# Fitting a helical minibinder to a MerR-type domain

This site poses a problem of mixed chemistry: a stretch of leucines and other aliphatic side chains, with glutamate, lysine and arginine close beside them. A binder that covers the greasy surface has to contend with charged groups that are costly to take out of water. The target is an HTH merR-type domain-containing protein from Bdellovibrio bacteriovorus, and the binder is a 63-residue minibinder that meets it mainly through its second helix.

Target sequence: MLIGQLSKETGISRDTLRFYEKEGLIRSSLRENGYRDYSSAVVEELKLIQLAKTLGFSLKEIKSLKVALLKGELSREKVRLQLEKKLLWIEQQSQGLKMMKKLILEKLNNCDSPIC

Starting binder: SLREREEEARREAEEAKEEVERLKRSGASRSVVALAVVFAIFLLSRLVELEQELEEEEERRRQ

Predicted structure:
């Protein structure tokens, strides 16, 4: 498919798609007429990239893990461990934020004191 | 062969995509879903590379 159809199917702007290709996140092949052709696998790849971003991964992190796996520098098990470690860190930050929210709410509820 | 490798990569990518959907539907934790997603991205990237290599190999054989 051409970039216009890829943009329509993914909801990603053509400029962003060109940026992703320039950064090596997606690949195309060159058609005989000089236009870039994108396989249906690229559509699915982009949908999963968007999902990973909603889970808290940056584009840079996704690219770094993808490149390391393609070069064989990381095993499937090592990628799993790194992802589990990052998600544990995210969960710990979330719990800290929940605690801070609770403490702030407690201070607001106790603001009947003349020293507020 | 390159074609056999492409067919296996395609099968693996389809299985990875299905696993993501199964995990999402079952309410799996965010960490489990994230692992499946990143791995599916990797497999899809490998499939795209193999598709392009196969196209290049077939083009050379026509010359």
């Amino acid at each position: 498919m051409l970039i216009g159809q890829l943009s329509k199917e993914t909801g990603i702007s053509r400029d962003t798609l060109r940026f992703y290709e320039k950064e090596g996140l997606i690949r195309s092949s060159l058609r005989e007429n000089g236009y870039r052709d994108y396989s249906s696998a690229v559509v699915e790849e982009l949908k999963l990239i968007q999902l990973a971003k909603t889970l808290g991964f940056s584009l840079k992190e996704i690219k770094s893990l993808k490149v390391a796996l393609l070069k064989g520098e990381l095993s499937r098990e090592k990628v799993r461990l790194q992802l589990e470690k990052k998600l544990l860190w995210i969960e710990q930050q979330s719990q800290g934020l929940k605690m801070m929210k609770k403490l702030i709410l407690e201070k607001l509820n106790n603001c009947d004191s003349p020293i507020c | 062969s390159l074609r056999e490798r492409e067919e296996e990569a395609r099968r693996e990518a389809e299985e990875a995509k299905e696993e993501v959907e199964r995990l999402k539907r079952s309410g799996a934790s965010r960490s489990v879903v994230a692992l499946a997603v990143v791995f599916a991205i990797f497999l899809l990237s490998r499939l795209v590379e193999l598709e392009q290599e196969l196209e290049e190999e077939e083009e050379r054989r026509r010359q």

Every structure and every verdict on binding here comes from computation, with no experiment behind it. Each mutant is built on the working design, the best so far, and compared with it. Edited residues always belong to the binder.

## 1. Glu59Arg

Glu59, near the end of helix 2, has no lasting contact with the target. Relative to the starting design, Glu59Arg is predicted to strengthen the association, and it is kept. Arg59 finds no partner either, though binder Leu35 and Val38 pick up target Val79 and Leu65, and binder Glu49 leaves target Leu70. No direct contact explains the gain.

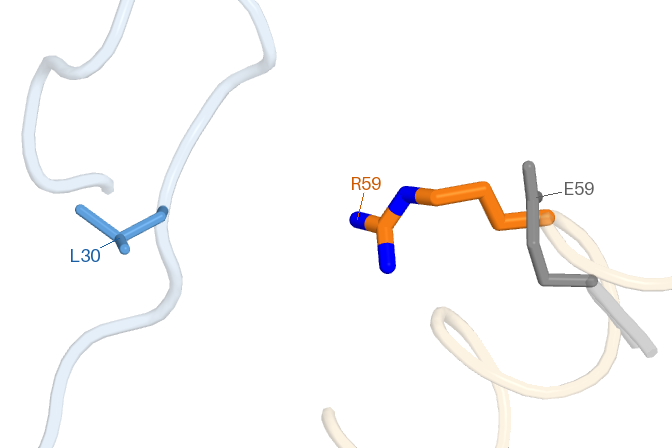
Glu59Arg and target Leu30, with the old side chain gray, the new one orange and the target blue. These views use one predicted model apiece and draw its polar contacts as dashes; some don't hold up in repeat predictions, and the text doesn't count them.

## 2. Arg30Lys, Phe39Leu and Leu44Arg

Arg30 hydrogen-bonds to the backbone of target Leu55, Phe39 lies against target Arg76, and Leu44 covers target Ala41, Glu44 and Glu45. Consider the three edits together: predicted affinity is sharply lowered, and no reliable bound arrangement emerges. Burying a charge at position 44 could be responsible, but the effects cannot be separated.

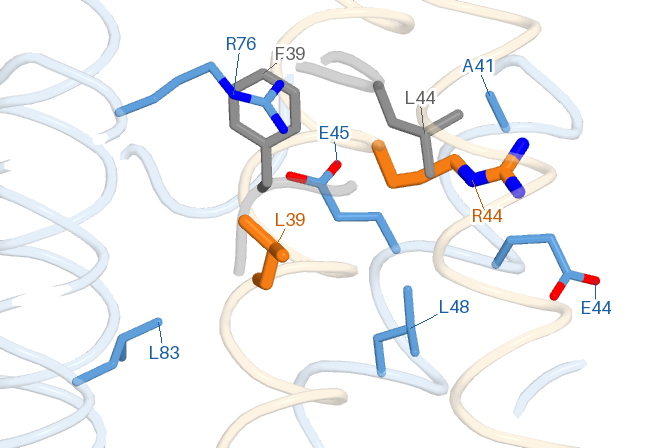
Leu44Arg and Phe39Leu, with target Ala41, Glu44, Glu45 and Arg76.

## 3. Arg30Tyr

Here only Arg30, with its bond to the target Leu55 backbone, is replaced. Honestly, the modelled mutant looks like a step backward. Tyr30 keeps that bond and leans on target Leu55 and Leu87, but binder Ser31, Val37 and Val38 lose target Leu87, Leu48 and Leu83, respectively. The rigid ring may fit at its neighbours' expense.

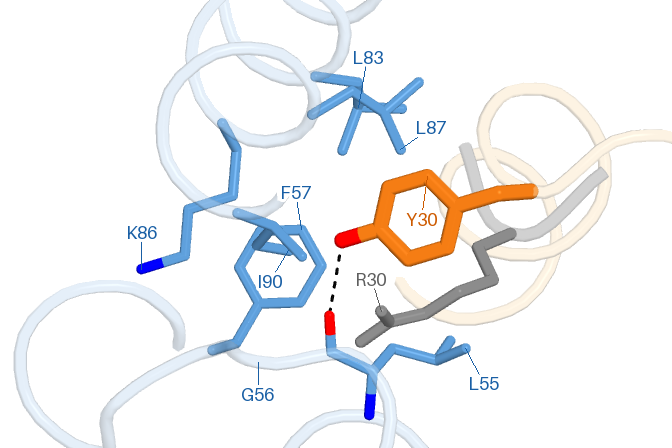
Arg30Tyr, with target Leu55, Phe57, Leu83 and Leu87.

## 4. Glu49Tyr

Glu49 forms a salt bridge with target Arg27. Relative to the working design, Glu49Tyr is expected to bind about the same. The tyrosine only grazes Arg27, and binder Leu35 loses target Val79. The bridge seems to be worth little, as is common where water competes for both charges.

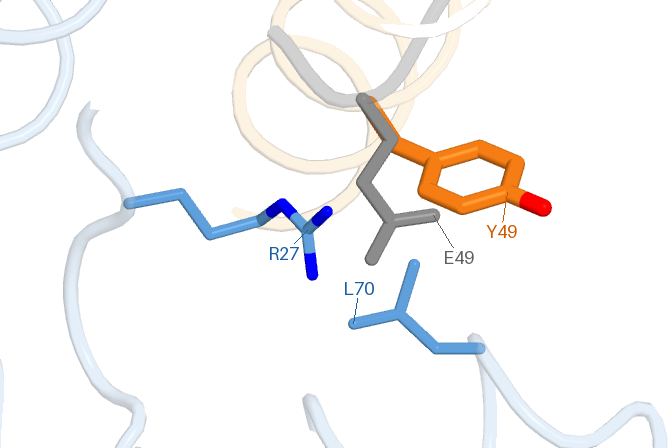
Glu49Tyr, with target Arg27 and Leu70.

## 5. Leu44Phe

Leu44 sits over target Ala41, Glu44 and Glu45. Leu44Phe greatly strengthens the computed association and joins Arg59 in the working design.

The ring keeps those partners and extends to target Leu48, which binder Ala40 now meets too. Binder Lys17 and Ser31 give up their packing against target Glu44 and Leu87. My reading is that a broad, flat side chain spans the glutamates' methylene groups and the nearby leucine, tying this patch into the main hydrophobic surface.

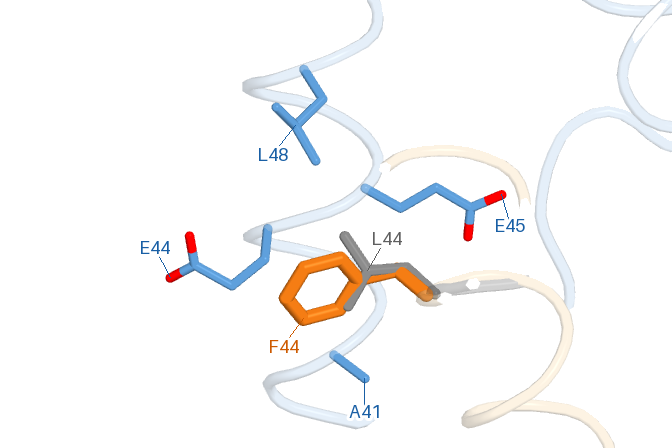
Leu44Phe, with target Ala41, Glu44, Glu45 and Leu48.

## 6. Val48Ile

Val48 rests on target Ala41 and Val42. With isoleucine in its place, predicted affinity is neither appreciably raised nor lowered. Ile48 also reaches target Glu45, so there seems to be room for an extra carbon but little reward. Valine stays.

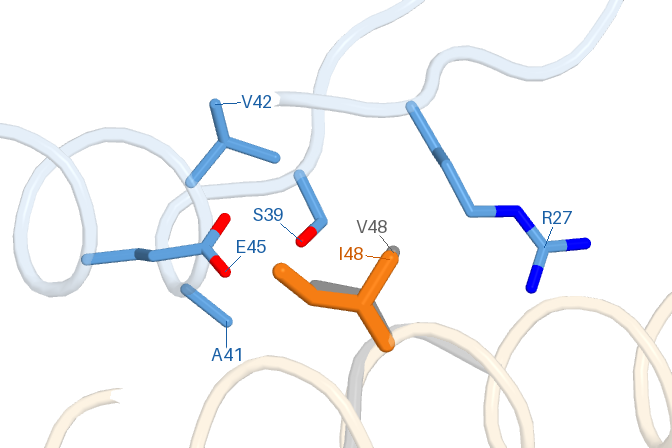
Val48Ile, with target Ala41, Val42 and Glu45.

## 7. Leu47Glu

Leu47 touches target Ala41. In the prediction, the Leu47Glu mutant looks like a step backward. Glu47 still touches that alanine, but a methyl group offers a carboxylate nothing in exchange for lost water, which probably accounts for the cost.

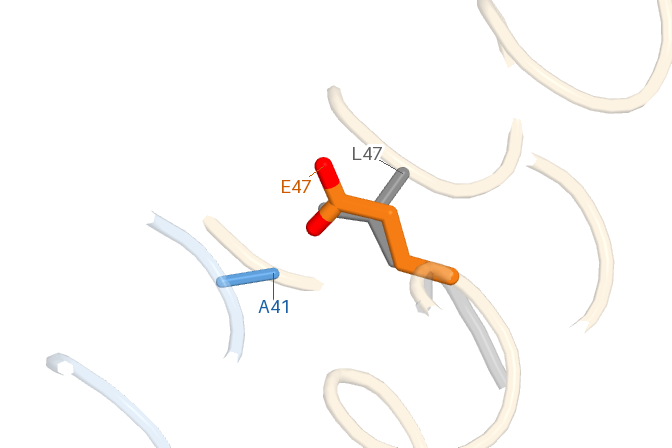
Leu47Glu, with target Ala41.

## 8. Glu49Asp

This edit shortens the acid that lies along target Arg27 and pairs with its charge. By the calculation, Glu49Asp probably binds about as well as the working design. Asp49 keeps the salt bridge without the packing, suggesting that the packing matters little. The edit is not kept.

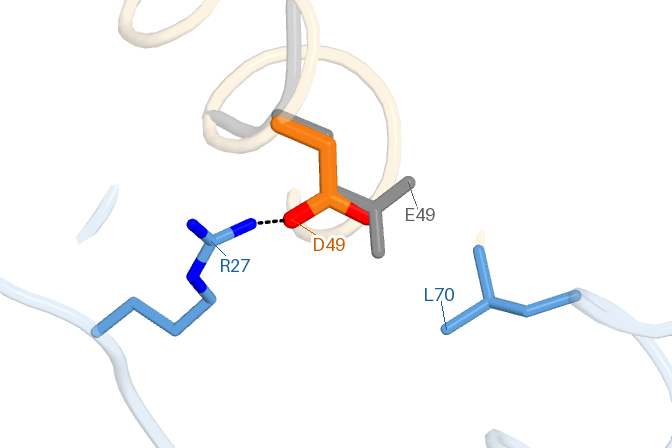
Glu49Asp, with target Arg27 and Leu70.

## 9. Arg30Tyr with Phe44 present

In the current working design, Arg30 lies against target Leu87. Arg30Tyr is predicted to weaken the association here too. Tyr30 bonds to the target Leu55 backbone and contacts target Leu55, Leu87 and Ile90, while target Leu83 trades binder Val38 for binder Ala34. Both tyrosine mutants separate Val38 from Leu83, hinting that the ring shifts how the helix sits.

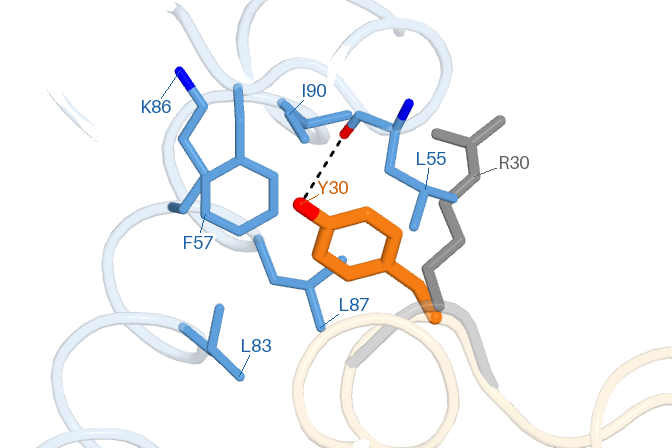
Arg30Tyr, with target Leu55, Leu83, Leu87 and Ile90.

## 10. Phe42Ala, Phe44Leu and Gln52Ile

Phe42 covers target Leu69 and Leu70, Phe44 spans the patch from target Ala41 to Leu48, and Gln52 bonds to the backbone of target Ser28. Taken together, these edits leave predicted affinity about level, and none is carried forward.

Ala42 meets target Lys66 and Leu69, Leu44 holds only target Glu44 and Glu45, and Ile52 lies on target Arg27. Since leucine was much poorer than phenylalanine at position 44, one or both of the other edits may be compensating.

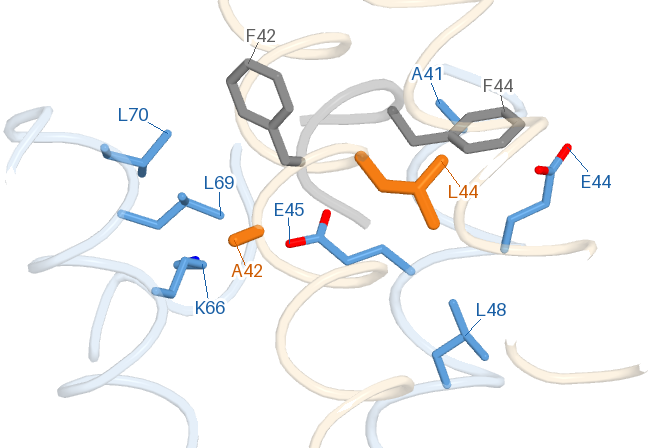
Phe44Leu and Phe42Ala, with target Glu44, Glu45, Leu48, Lys66, Leu69 and Leu70.

## 11. Phe44Asp

An acid replaces the ring lying over target Ala41, Glu44, Glu45 and Leu48. Frankly, this mutant looks like a long step backward in the model, which cannot place the binder with confidence. Aspartate removes the broad nonpolar face and brings negative charge toward the glutamates, and both effects probably hurt.

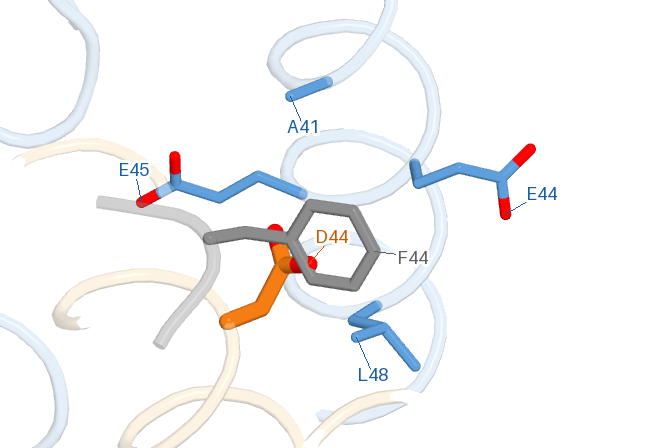
Phe44Asp, with target Ala41, Glu44, Glu45 and Leu48.

## 12. Lys17Tyr

Lys17 reaches from helix 1 to form a salt bridge with target Glu44. Relative to the working design, Lys17Tyr is expected to bind far worse. Tyr17 contacts target Glu44 and Leu48, and binder Val20 also gains that leucine, but the charge pair is gone. With binder Phe44 partly covering the glutamate, a countercharge may be especially valuable.

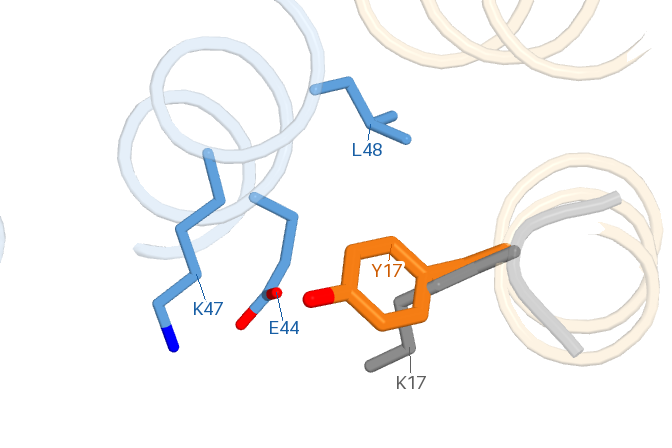
Lys17Tyr, with target Glu44, Lys47 and Leu48.

## 13. Glu49Gln

Glu49, paired with target Arg27, becomes a neutral amide of similar shape. The edit does not noticeably alter the predicted association and is left behind. Gln49 lies against Arg27 without a salt bridge, joined there by binder Gln52. Again the charge appears dispensable.

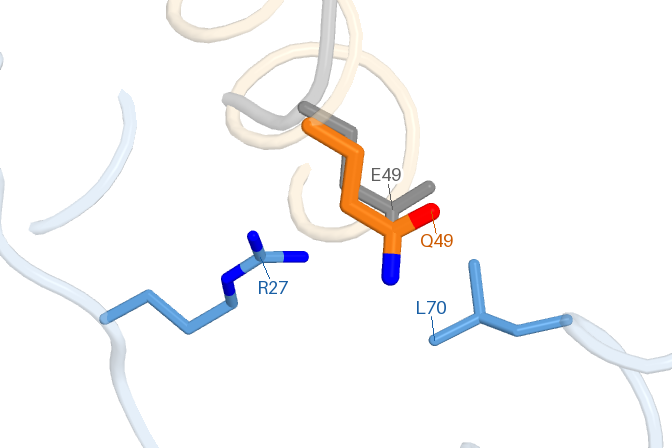
Glu49Gln, with target Arg27 and Leu70.

## 14. Glu55Asp

Glu55 just brushes target Ser29. Consider shortening it to aspartate: computed affinity is essentially unchanged. Asp55 has no persistent partner, and presumably there was little to lose at this edge. Glutamate stays.

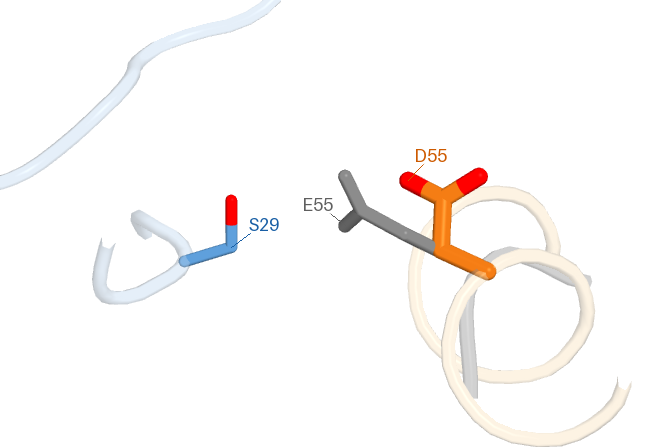
Glu55Asp, with target Ser29.

## 15. Ala34Val, Val37Ala and Ile41Val

Ala34 touches target Phe57; Val37 sits among target Leu48, Leu51 and Ala52; and Ile41 meets target Leu48, Ile49 and Lys66. As modelled, the mutant looks like a major setback.

Val34 adds target Leu55, but Ala37 retains only Leu51 and Val41 no longer reaches Lys66. Trimming central side chains probably leaves the interface underfilled, though crowding at position 34 could also contribute.

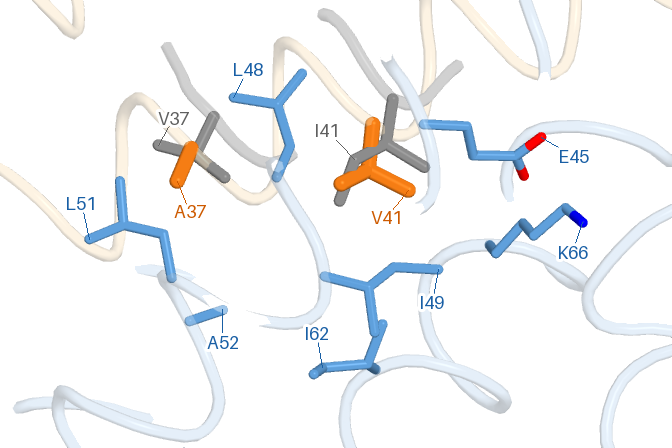
Ile41Val and Val37Ala, with target Leu48, Ile49, Leu51, Ala52 and Lys66.

## 16. Ala34Ile, Phe44Ile and Ser45Glu

Ala34 contacts target Phe57, Phe44 covers the patch from target Ala41 to Leu48, and Ser45 lies against target Lys66. The combination is predicted to bind far worse than the working design.

Ile34 adds target Ala52, Leu55 and Leu83, while binder Val37 and Val38 lose Ala52 and Leu83. Ile44 falls short of target Leu48. The new Glu45 pairs with target Lys66 but sits close to the target's own Glu45, and binder Lys17 loses its salt bridge. Crowding, loss of the ring and repulsion are all plausible causes.

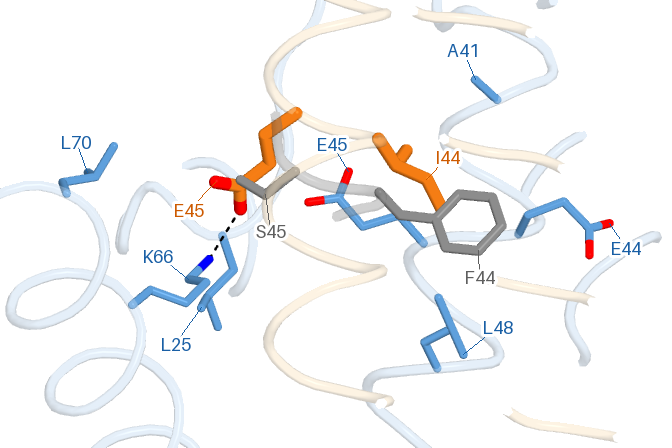
Phe44Ile and Ser45Glu, with target Glu44, Glu45, Leu48 and Lys66.

## 17. Ala13Val, Lys24Ala and Val37Ala

On helix 1, Ala13 has no regular target contact and Lys24 skims target Leu51; on helix 2, Val37 nestles among target Leu48, Leu51 and Ala52. These edits severely weaken the computed association, leaving no trustworthy complex to inspect. Val37Ala is now common to two much poorer mutants, which makes it a suspect, but it is never tested alone.

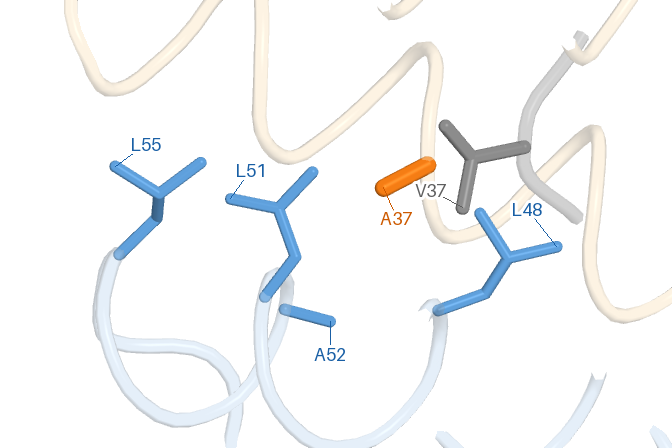
Val37Ala, with target Leu48, Leu51, Ala52 and Leu55.

## 18. Phe42Met, Ser45Val and Glu49Arg

Phe42 covers target Leu69 and Leu70, Ser45 touches target Lys66, and Glu49 pairs with target Arg27. With all three replaced, predicted affinity is greatly lowered and the binder's placement becomes uncertain. Arg49 might repel Arg27, or Val45 might deprive nearby target charges of a polar neighbour, but there are no contacts to check either idea against.

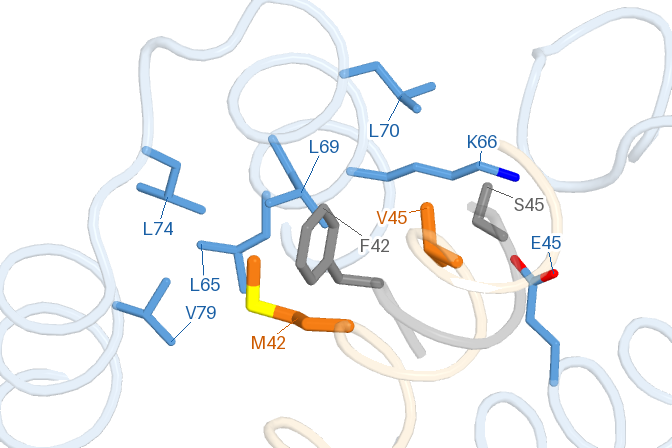
Phe42Met and Ser45Val, with target Glu45, Lys66, Leu69 and Leu70.

## 19. Val38Ile, Phe39Met and Gln52Ile

Val38 contacts target Leu65 and Leu83, Phe39 rests on target Arg76, and Gln52 bonds to the target Ser28 backbone. Honestly, this mutant looks like an improvement in the prediction, and all three edits are kept.

Ile38 retains only Leu65, Met39 reaches target Leu69 as well as Arg76, and Ile52 exchanges the hydrogen bond for packing against target Arg27. Binder Lys17 and Leu35 also gain packing against target Glu44 and Arg76. Flexible methionine may follow this surface better than a ring, and isoleucine may suit the arginine's aliphatic stem, but the credit belongs to the set.

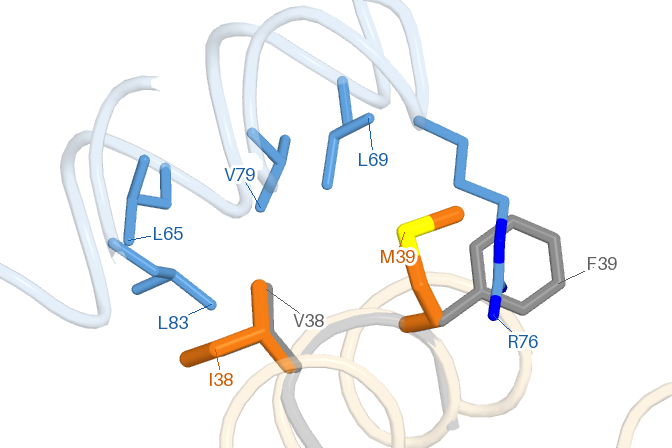
Val38Ile and Phe39Met, with target Leu65, Leu69, Arg76 and Leu83.

## What this target wants from a binder

The best design is mutant 19, carrying Val38Ile, Phe39Met, Leu44Phe, Gln52Ile and Glu59Arg. It is predicted to bind far better than the start, with a confidently modelled interface.

Final binder: SLREREEEARREAEEAKEEVERLKRSGASRSVVALAVIMAIFLFSRLVELEIELEEEERRRRQ

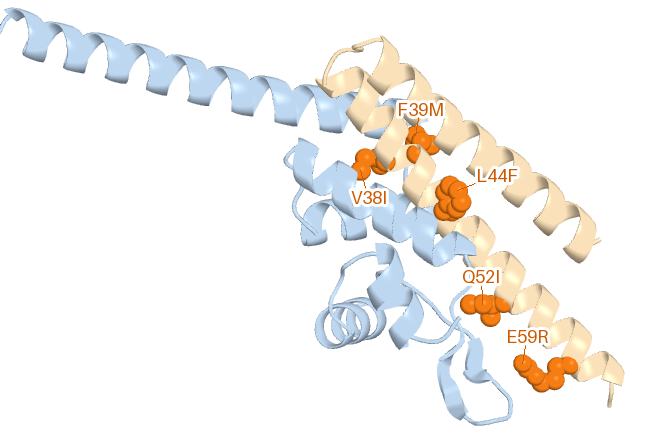
The final complex, with the target pale blue, the binder pale orange and side chains that differ from the start as orange spheres.

The predictions favor a continuous nonpolar face on binder helix 2, running through Leu35, Val37, Ile38, Met39, Ile41, Phe44, Leu47 and Val48. The clearest preference is for phenylalanine at position 44, reaching across the target's glutamates to its Leu48. Next to that ring, they favor binder Lys17 as a countercharge for target Glu44. Combined edits suggest, less firmly, keeping binder position 34 small, positions 37 and 41 untrimmed, and position 45 small and polar between target Glu45 and Lys66.

Farther along the helix, the predictions are more permissive: binder position 48 accepts valine or isoleucine, 49 accepts either acid, glutamine or tyrosine, and 55 takes either acid. Arginine is favored over glutamate at 59, for no evident structural reason.

They disfavor acids at binder positions 44 and 47 and tyrosine at 17 or 30. Those tyrosines touch more of the target yet lower predicted affinity, so any new contact has to be weighed against the charge pair or neighbouring packing it displaces.